Biochemist: What kind of surface does this minibinder cover on its target, a radical SAM protein? The target sequence may be just one domain.

Target: MSWNFIIDDRLGIPLPHFEKEWEEYTEEERSIILLHWEEIRGTIPDHVKRLERIIIAKQNQLNIEDNFKYSCQLNSEIADLAGTINELHLWFRVNQDVTASAAHH

Starting binder, 72 residues: MTEEELKELREEIKAELRAMGEEAKEIELFQEQVEPVIAALDENPGMDEIGQRILLAFLTTVYRKAKRLLAQ

The predicted pose of the binder on its target:
């Protein structure tokens, strides 16, 4: 197969990997790839919600934490999670694009 | 927000993070937190306003804890 979806450990979702240019796939191949991506893309909001709940829990811990070193650790963890959420948002905005067939609009 | 507006916000927030670092530079553990947060902003140039302000708010909270340590 000249395309595949491989789980990204940090994001927790499969991401597409292509061996050739998008334009070199047939319309049928592109439709199959986009269907797979729409299924994966549909799970992104749940992943974001889960990470947001973790951030809220860490925020509550930070607000009452008396140990300064652990407060610094909480901040570092939140920064990592914020970056992960941003990447998930960017991937969620990757729309299905059937460029040739969209000409009917 | 436009990409240019997000870039402007990012630079403003980075300046605030650096200022907090200078204000509490005597506390080495806090100083070590500043550059990783700046790096998170630079590594995620598409981060929206809410995400960027979360990073600022959390480091500001840790900064206030650092200032309390200096006052003791």
């Amino acid at each position: 197969m000249s395309w595949n979806f491989i789980i990204d450990d940090r994001l927790g979702i499969p991401l597409p990997h292509f061996e050739k240019e998008w334009e070199e796939y047939t319309e049928e191949e592109r439709s199959i790839i986009l269907l797979h991506w729409e299924e994966i893309r549909g799970t992104i909001p749940d992943h974001v919600k889960r990470l947001e709940r973790i951030i809220i829990a860490k925020q509550n811990q930070l607000n009452i934490e008396d140990n300064f070193k652990y407060s610094c650790q909480l901040n570092s963890e939140i920064a990592d999670l914020a970056g992960t959420i941003n990447e998930l948002h960017l991937w969620f905005r990757v729309n299905q694009d059937v460029t040739a067939s969209a000409a009917h609009h | 927000m436009t990409e240019e507006e997000l870039k402007e916000l990012r630079e403003e927030i980075k300046a605030e993070l650096r200022a907090m670092g200078e204000e509490a530079k005597e506390i080495e553990l806090f100083q070590e937190q500043v550059e990783p947060v700046i790096a998170a902003l630079d590594e995620n140039p598409g981060m929206d306003e809410i995400g960027q302000r979360i990073l600022l708010a959390f480091l500001t909270t840790v900064y206030r804890k650092a200032k309390r340590l200096l006052a003791q």

Structural biologist: It is a mostly helical surface. Both binder helices gather around the target's F68, and the second runs along the target's L62, N75, I78, A79 and A82. The loop between them reaches the target's N86. All the structures and binding changes here come from computation, not measurement.

Biochemist: With the starting binder as the working design, what does F58L/V62D do in the first round?

Structural biologist: It is predicted to bind much more weakly. In the binder's second helix, F58 rests on the target's Q59, L62 and I78, and V62 on its L62, F68 and N75. The variant has no reliable pose. Burying aspartate's charge among nonpolar side chains is probably costly, but the two swaps aren't separated.

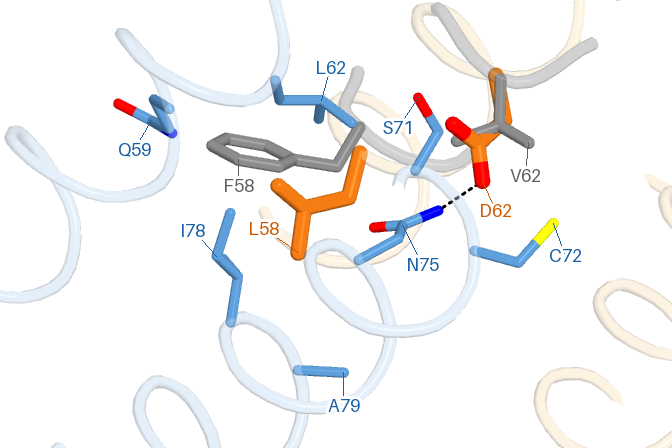
F58L/V62D near the target's Q59, L62, N75 and I78, with old side chains in gray, new ones in orange and target residues in blue. Throughout, dashed lines are the polar contacts of just the one model drawn; some don't hold up in repeat predictions, and the text doesn't count them.

Biochemist: What about V37I/V62M?

Structural biologist: That ranks far lower too. The binder's V37, in the first helix, only grazes the target's N75, while its V62 is well packed. Methionine is nonpolar but may be too long for valine's space. Without a trustworthy complex, I can't assign the loss to either swap.

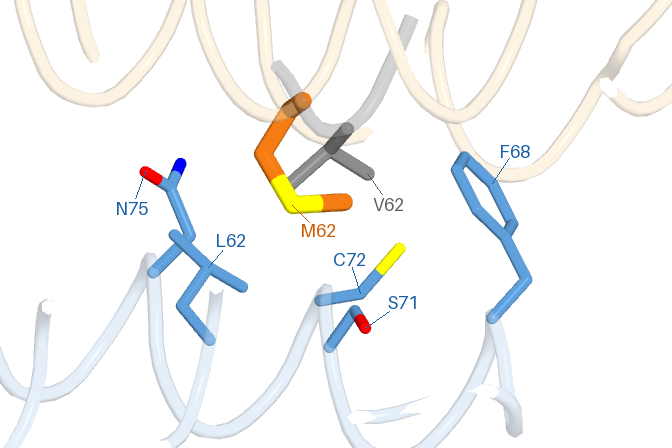
V62M beside the target's L62, F68 and N75.

Biochemist: And D48H, in the loop?

Structural biologist: It is predicted to impair binding. The aspartate makes only glancing contact with the target's N86 and H89, and the histidine variant can't be placed with confidence. The lost charge might matter, but the contacts don't explain the result.

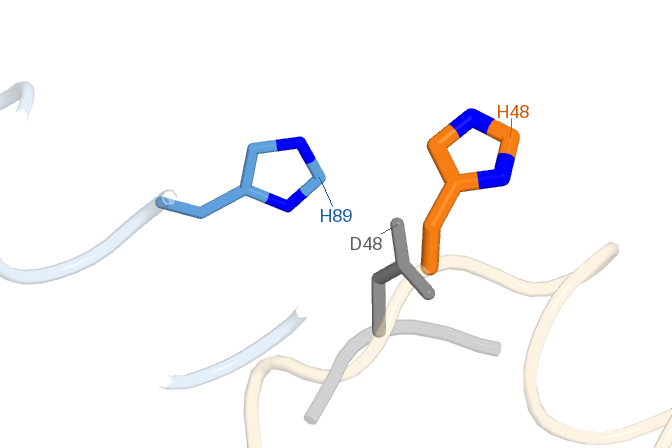
D48H next to the target's H89.

Biochemist: How does G46S/A66V fare?

Structural biologist: Predicted binding is much weaker. The binder's G46, in the loop, brushes the target's N86, and its A66, in the second helix, lies against the target's F68. No dependable pose emerges. Serine could restrict the loop's turn, or valine could crowd the aromatic ring.

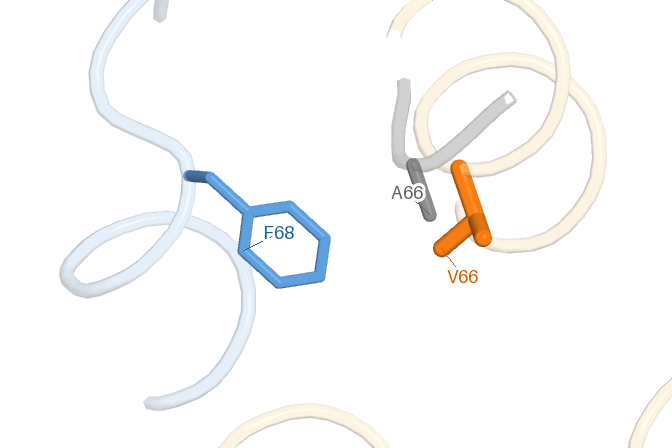
A66V with the target's F68.

Biochemist: What happens with K65G?

Structural biologist: It ranks far lower. From the second helix, the lysine hydrogen-bonds to the backbone of the target's L62 and E65 and lies along its L62, F68 and S71. The new arrangement is uncertain, but glycine has no side chain to do either job, and it tends to loosen helices.

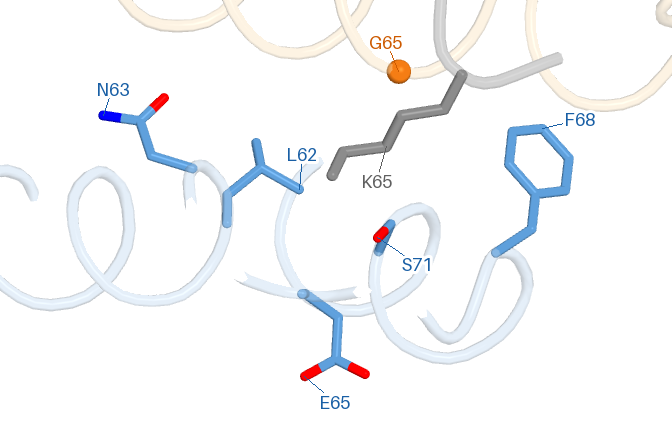
K65G among the target's L62, E65, F68 and S71.

Biochemist: And V37E/M47Y?

Structural biologist: The pair is predicted to impair binding severely. The binder's M47, in the loop, sits on the target's A82 and N86, and its backbone hydrogen-bonds to that asparagine. The variant has no convincing fit. A rigid ring may not settle where flexible methionine does, though glutamate also brings a charge near the target's N75.

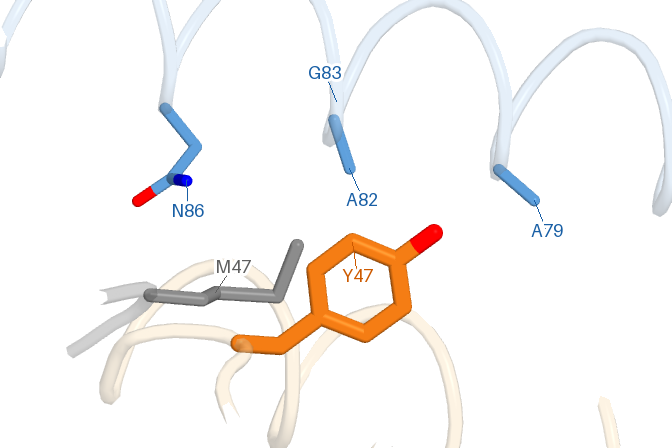
M47Y near the target's A82, G83 and N86.

Biochemist: What does A40V do?

Structural biologist: It is predicted to bind more tightly, and becomes the working design. Alanine at this first-helix position has no consistent partner, whereas valine reaches the target's A79. The binder's F58 also gains contact with the target's I55. The larger nonpolar side chain probably fills a small gap.

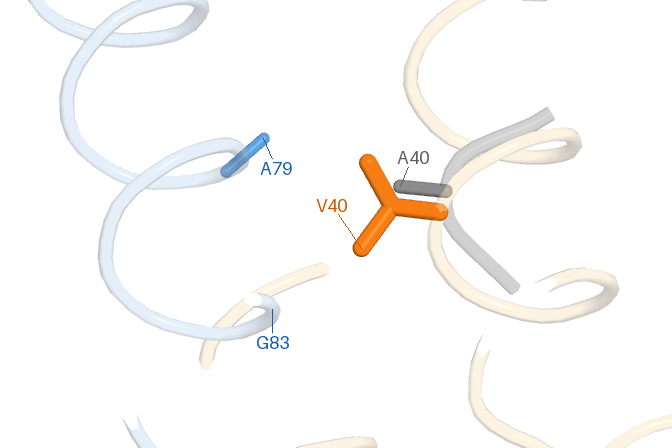
A40V beside the target's A79 and G83.

Biochemist: On that background, what about Q33Y/V62Y?

Structural biologist: It ranks far below the working design. The binder's Q33, in the first helix, touches the target's C72, and neither tyrosine can be positioned reliably. I suspect a ring is too bulky where the binder's V62 meets the target's L62, F68 and N75, but this round doesn't isolate that.

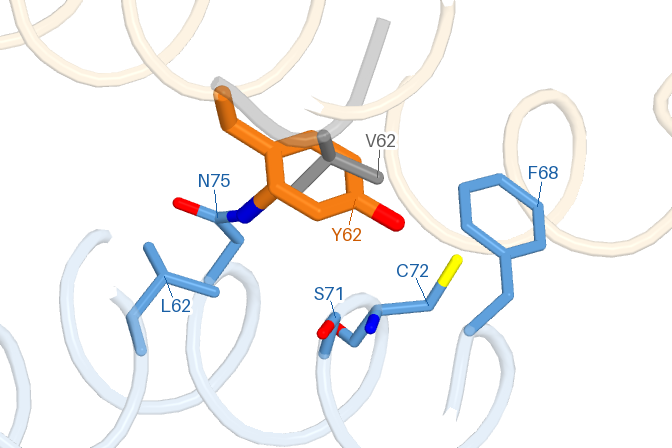
V62Y among the target's L62, F68, C72 and N75.

Biochemist: And M47H by itself?

Structural biologist: Binding is predicted to be much weaker, with no well-defined complex. This time the loss belongs to the loop methionine alone. Its flexible, nonpolar chain seems to suit the target's A82 and N86 better than a ring, which also fits the tyrosine round.

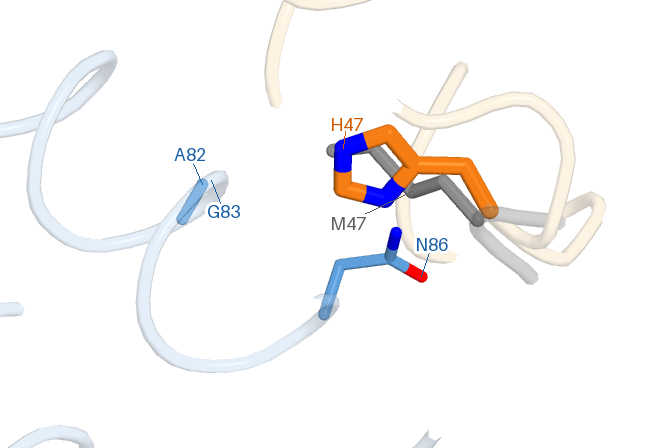
M47H near the target's A82, G83 and N86.

Biochemist: How does K65Y compare?

Structural biologist: It ranks far lower. Tyrosine still touches the target's F68 and S71, adds its D66 and N67, and hydrogen-bonds to the backbone of D66 and F68. However, lysine's bonds to the backbone of the target's L62 and E65 are gone. Taken with glycine, this suggests that those particular bonds, or the positive charge, are hard to replace.

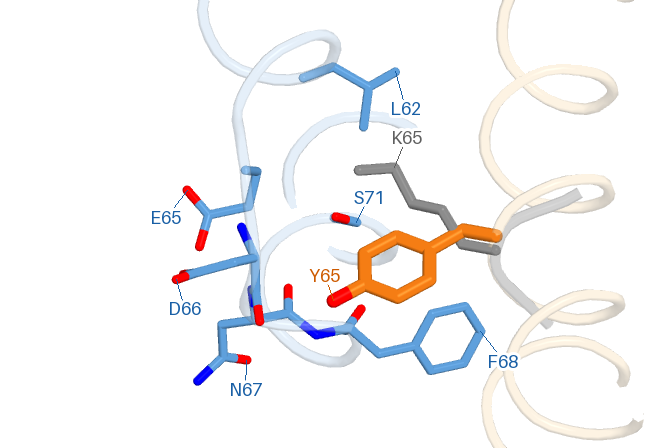
K65Y with the target's L62, E65, D66, N67, F68 and S71.

Biochemist: What about V37Y/G46L?

Structural biologist: A large loss of binding is predicted. The binder's V37 now skims the target's N75 and A79, and its G46 skims the target's N86. The variant's placement is unresolved. Both positions may have little room, though neither is changed alone.

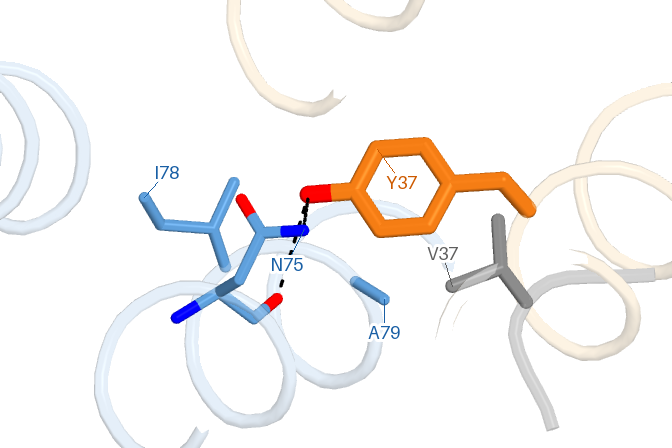
V37Y near the target's N75, I78 and A79.

Biochemist: And I27T?

Structural biologist: That ranks lower. Both the isoleucine and the threonine contact the target's F68 from the first helix. The partner is unchanged, so my inference is that a smaller, more polar side chain covers the ring less well.

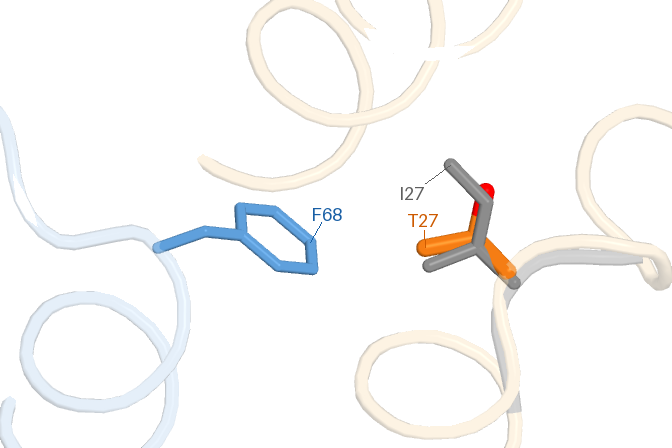
I27T beside the target's F68.

Biochemist: What does N44T do?

Structural biologist: It is predicted to bind far more weakly. This loop asparagine both hydrogen-bonds to the target's N86 and rests against it. Threonine yields no credible pose. Being shorter and branched, it may be unable to reproduce the amide's reach and geometry.

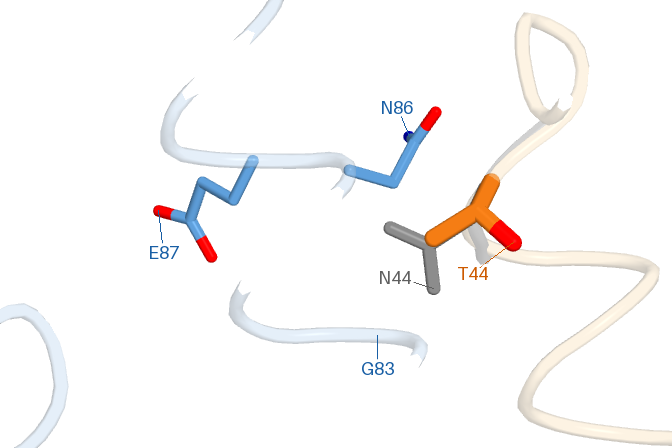
N44T near the target's G83, N86 and E87.

Biochemist: How about P36H?

Structural biologist: It is predicted to improve binding, and joins A40V in the working design. Proline has no lasting contact here, while histidine lies against the target's S76 and hydrogen-bonds to its S76 and D80. Those polar partners plausibly explain the gain, and removing proline may also steady the first helix.

Other contacts shift as well. The binder's Q33 gains hydrogen bonds to the target's N75 and C72 backbone, and the binder's E26 takes over from its I27 and F30 against the target's F68.

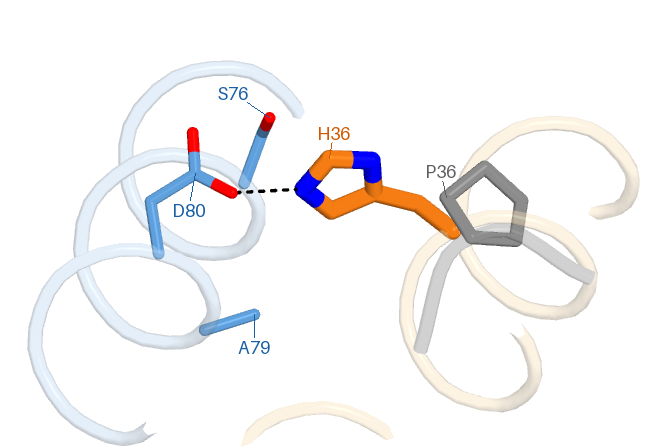
P36H with the target's S76, A79 and D80.

Biochemist: What happens with G51Y/F58S?

Structural biologist: It ranks far higher, and both second-helix swaps are carried forward. Where glycine has no regular contact, tyrosine lies against the target's E52, I85 and H89 and hydrogen-bonds to that glutamate. Serine gives up phenylalanine's contacts with the target's Q59 and L62, keeps I78 and bonds to N75. The binder's Q33 loses its bond to the target's C72 backbone. The extra surface covered by tyrosine is an appealing explanation, but the credit belongs to the pair.

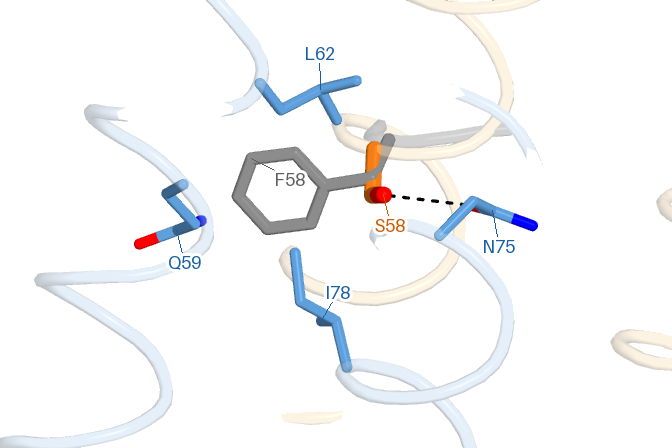
F58S among the target's Q59, L62, N75 and I78.

Biochemist: And E3L?

Structural biologist: Predicted binding is essentially unchanged, so the swap isn't kept. Neither side chain engages the target steadily from this spot near the start of the first helix.

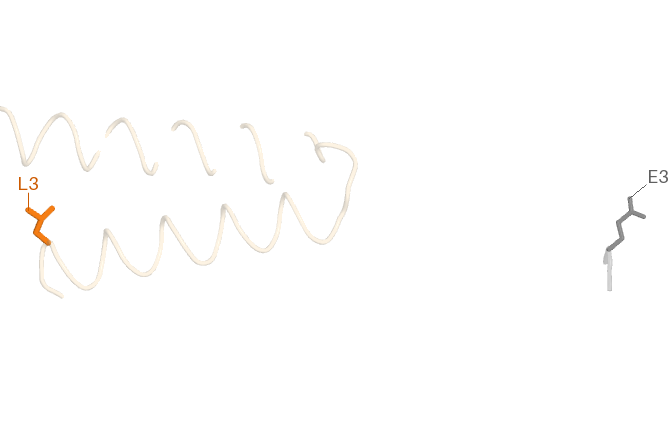
E3L, with the old binder laid onto the new pose and no target residue close enough to draw.

Biochemist: What about Q33Y/S58N?

Structural biologist: It ranks about level, and the working design stays. Tyrosine touches the target's C72 and S76 but lacks glutamine's hydrogen bonds to its N75 and S76 backbone. Asparagine bonds to the target's Q59 instead of N75, and contacts its Q59, L62 and I78.

The binder's I27 and F30 replace its E26 on the target's F68, and its L29 picks up the target's C72. Meanwhile its M47 and L55 lose their packing against the target's N86 and A82, respectively. Gains and losses may cancel. Tolerance of Q33Y here also points toward V62Y in the earlier pair, although the background differs.

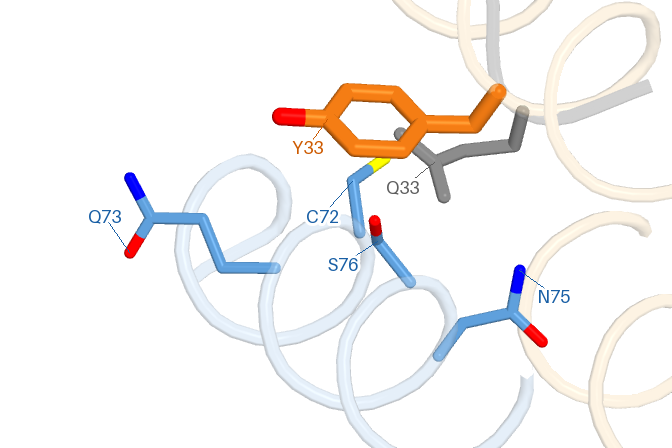
Q33Y near the target's C72, N75 and S76.

Biochemist: And S58T?

Structural biologist: No appreciable change in binding is predicted, and serine stays. Threonine rests against the target's L62 and N75, whereas serine hydrogen-bonds to that asparagine and touches the target's I78. The position seems to accept either kind of contact.

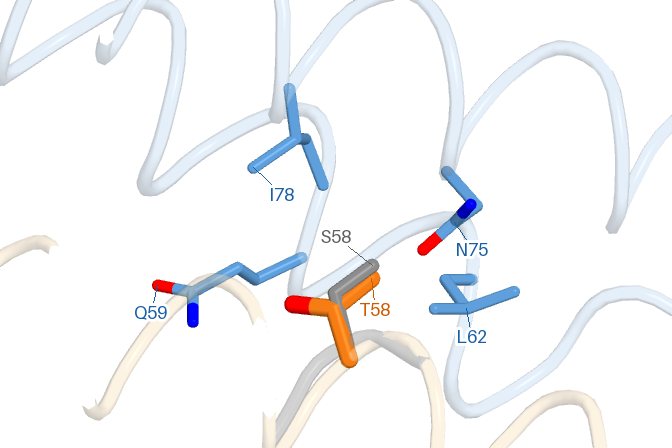
S58T among the target's Q59, L62, N75 and I78.

Biochemist: Which design ranks highest overall?

Structural biologist: The one carrying P36H/A40V/G51Y/F58S. It is predicted to bind much more tightly than the start, and its interface is modelled with confidence.

Its sequence: MTEEELKELREEIKAELRAMGEEAKEIELFQEQVEHVIAVLDENPGMDEIYQRILLASLTTVYRKAKRLLAQ

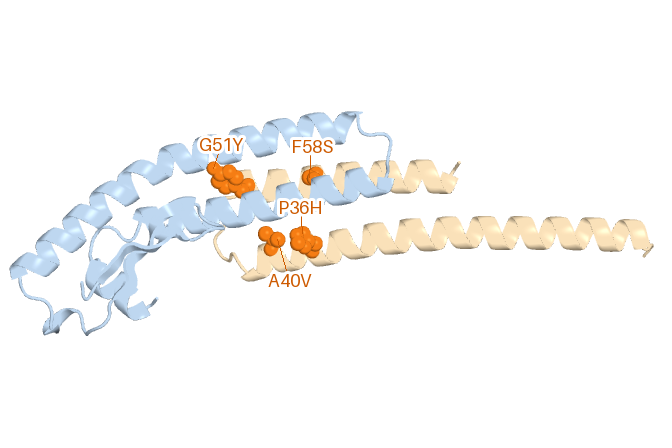
The whole final complex, with the target in pale blue, the binder in pale orange and side chains that differ from the start as orange spheres.

Biochemist: So what does this target want from a binder?

Structural biologist: The predictions favor close, mostly nonpolar packing around the target's L62 and F68, supplied by binder residues including L29, V62, A66 and L69, with the binder's K65 bonding to the nearby target backbone. At the target's A82 and N86, they favor a loop with the amide of N44 and the flexible chain of M47.

They also favor histidine at binder position 36 for the target's S76 and D80, and valine at 40 for its A79. Tyrosine at binder position 51, reaching the target's E52, I85 and H89, is favored together with a small polar residue at 58, where serine and threonine rank alike.

On the binder, they argue against glycine or tyrosine at 65, rings at 47, threonine at 44 or 27, and histidine at 48. Charge or extra bulk at 62, and larger residues at 37, 46 and 66, also look best avoided, though that evidence comes only from paired swaps.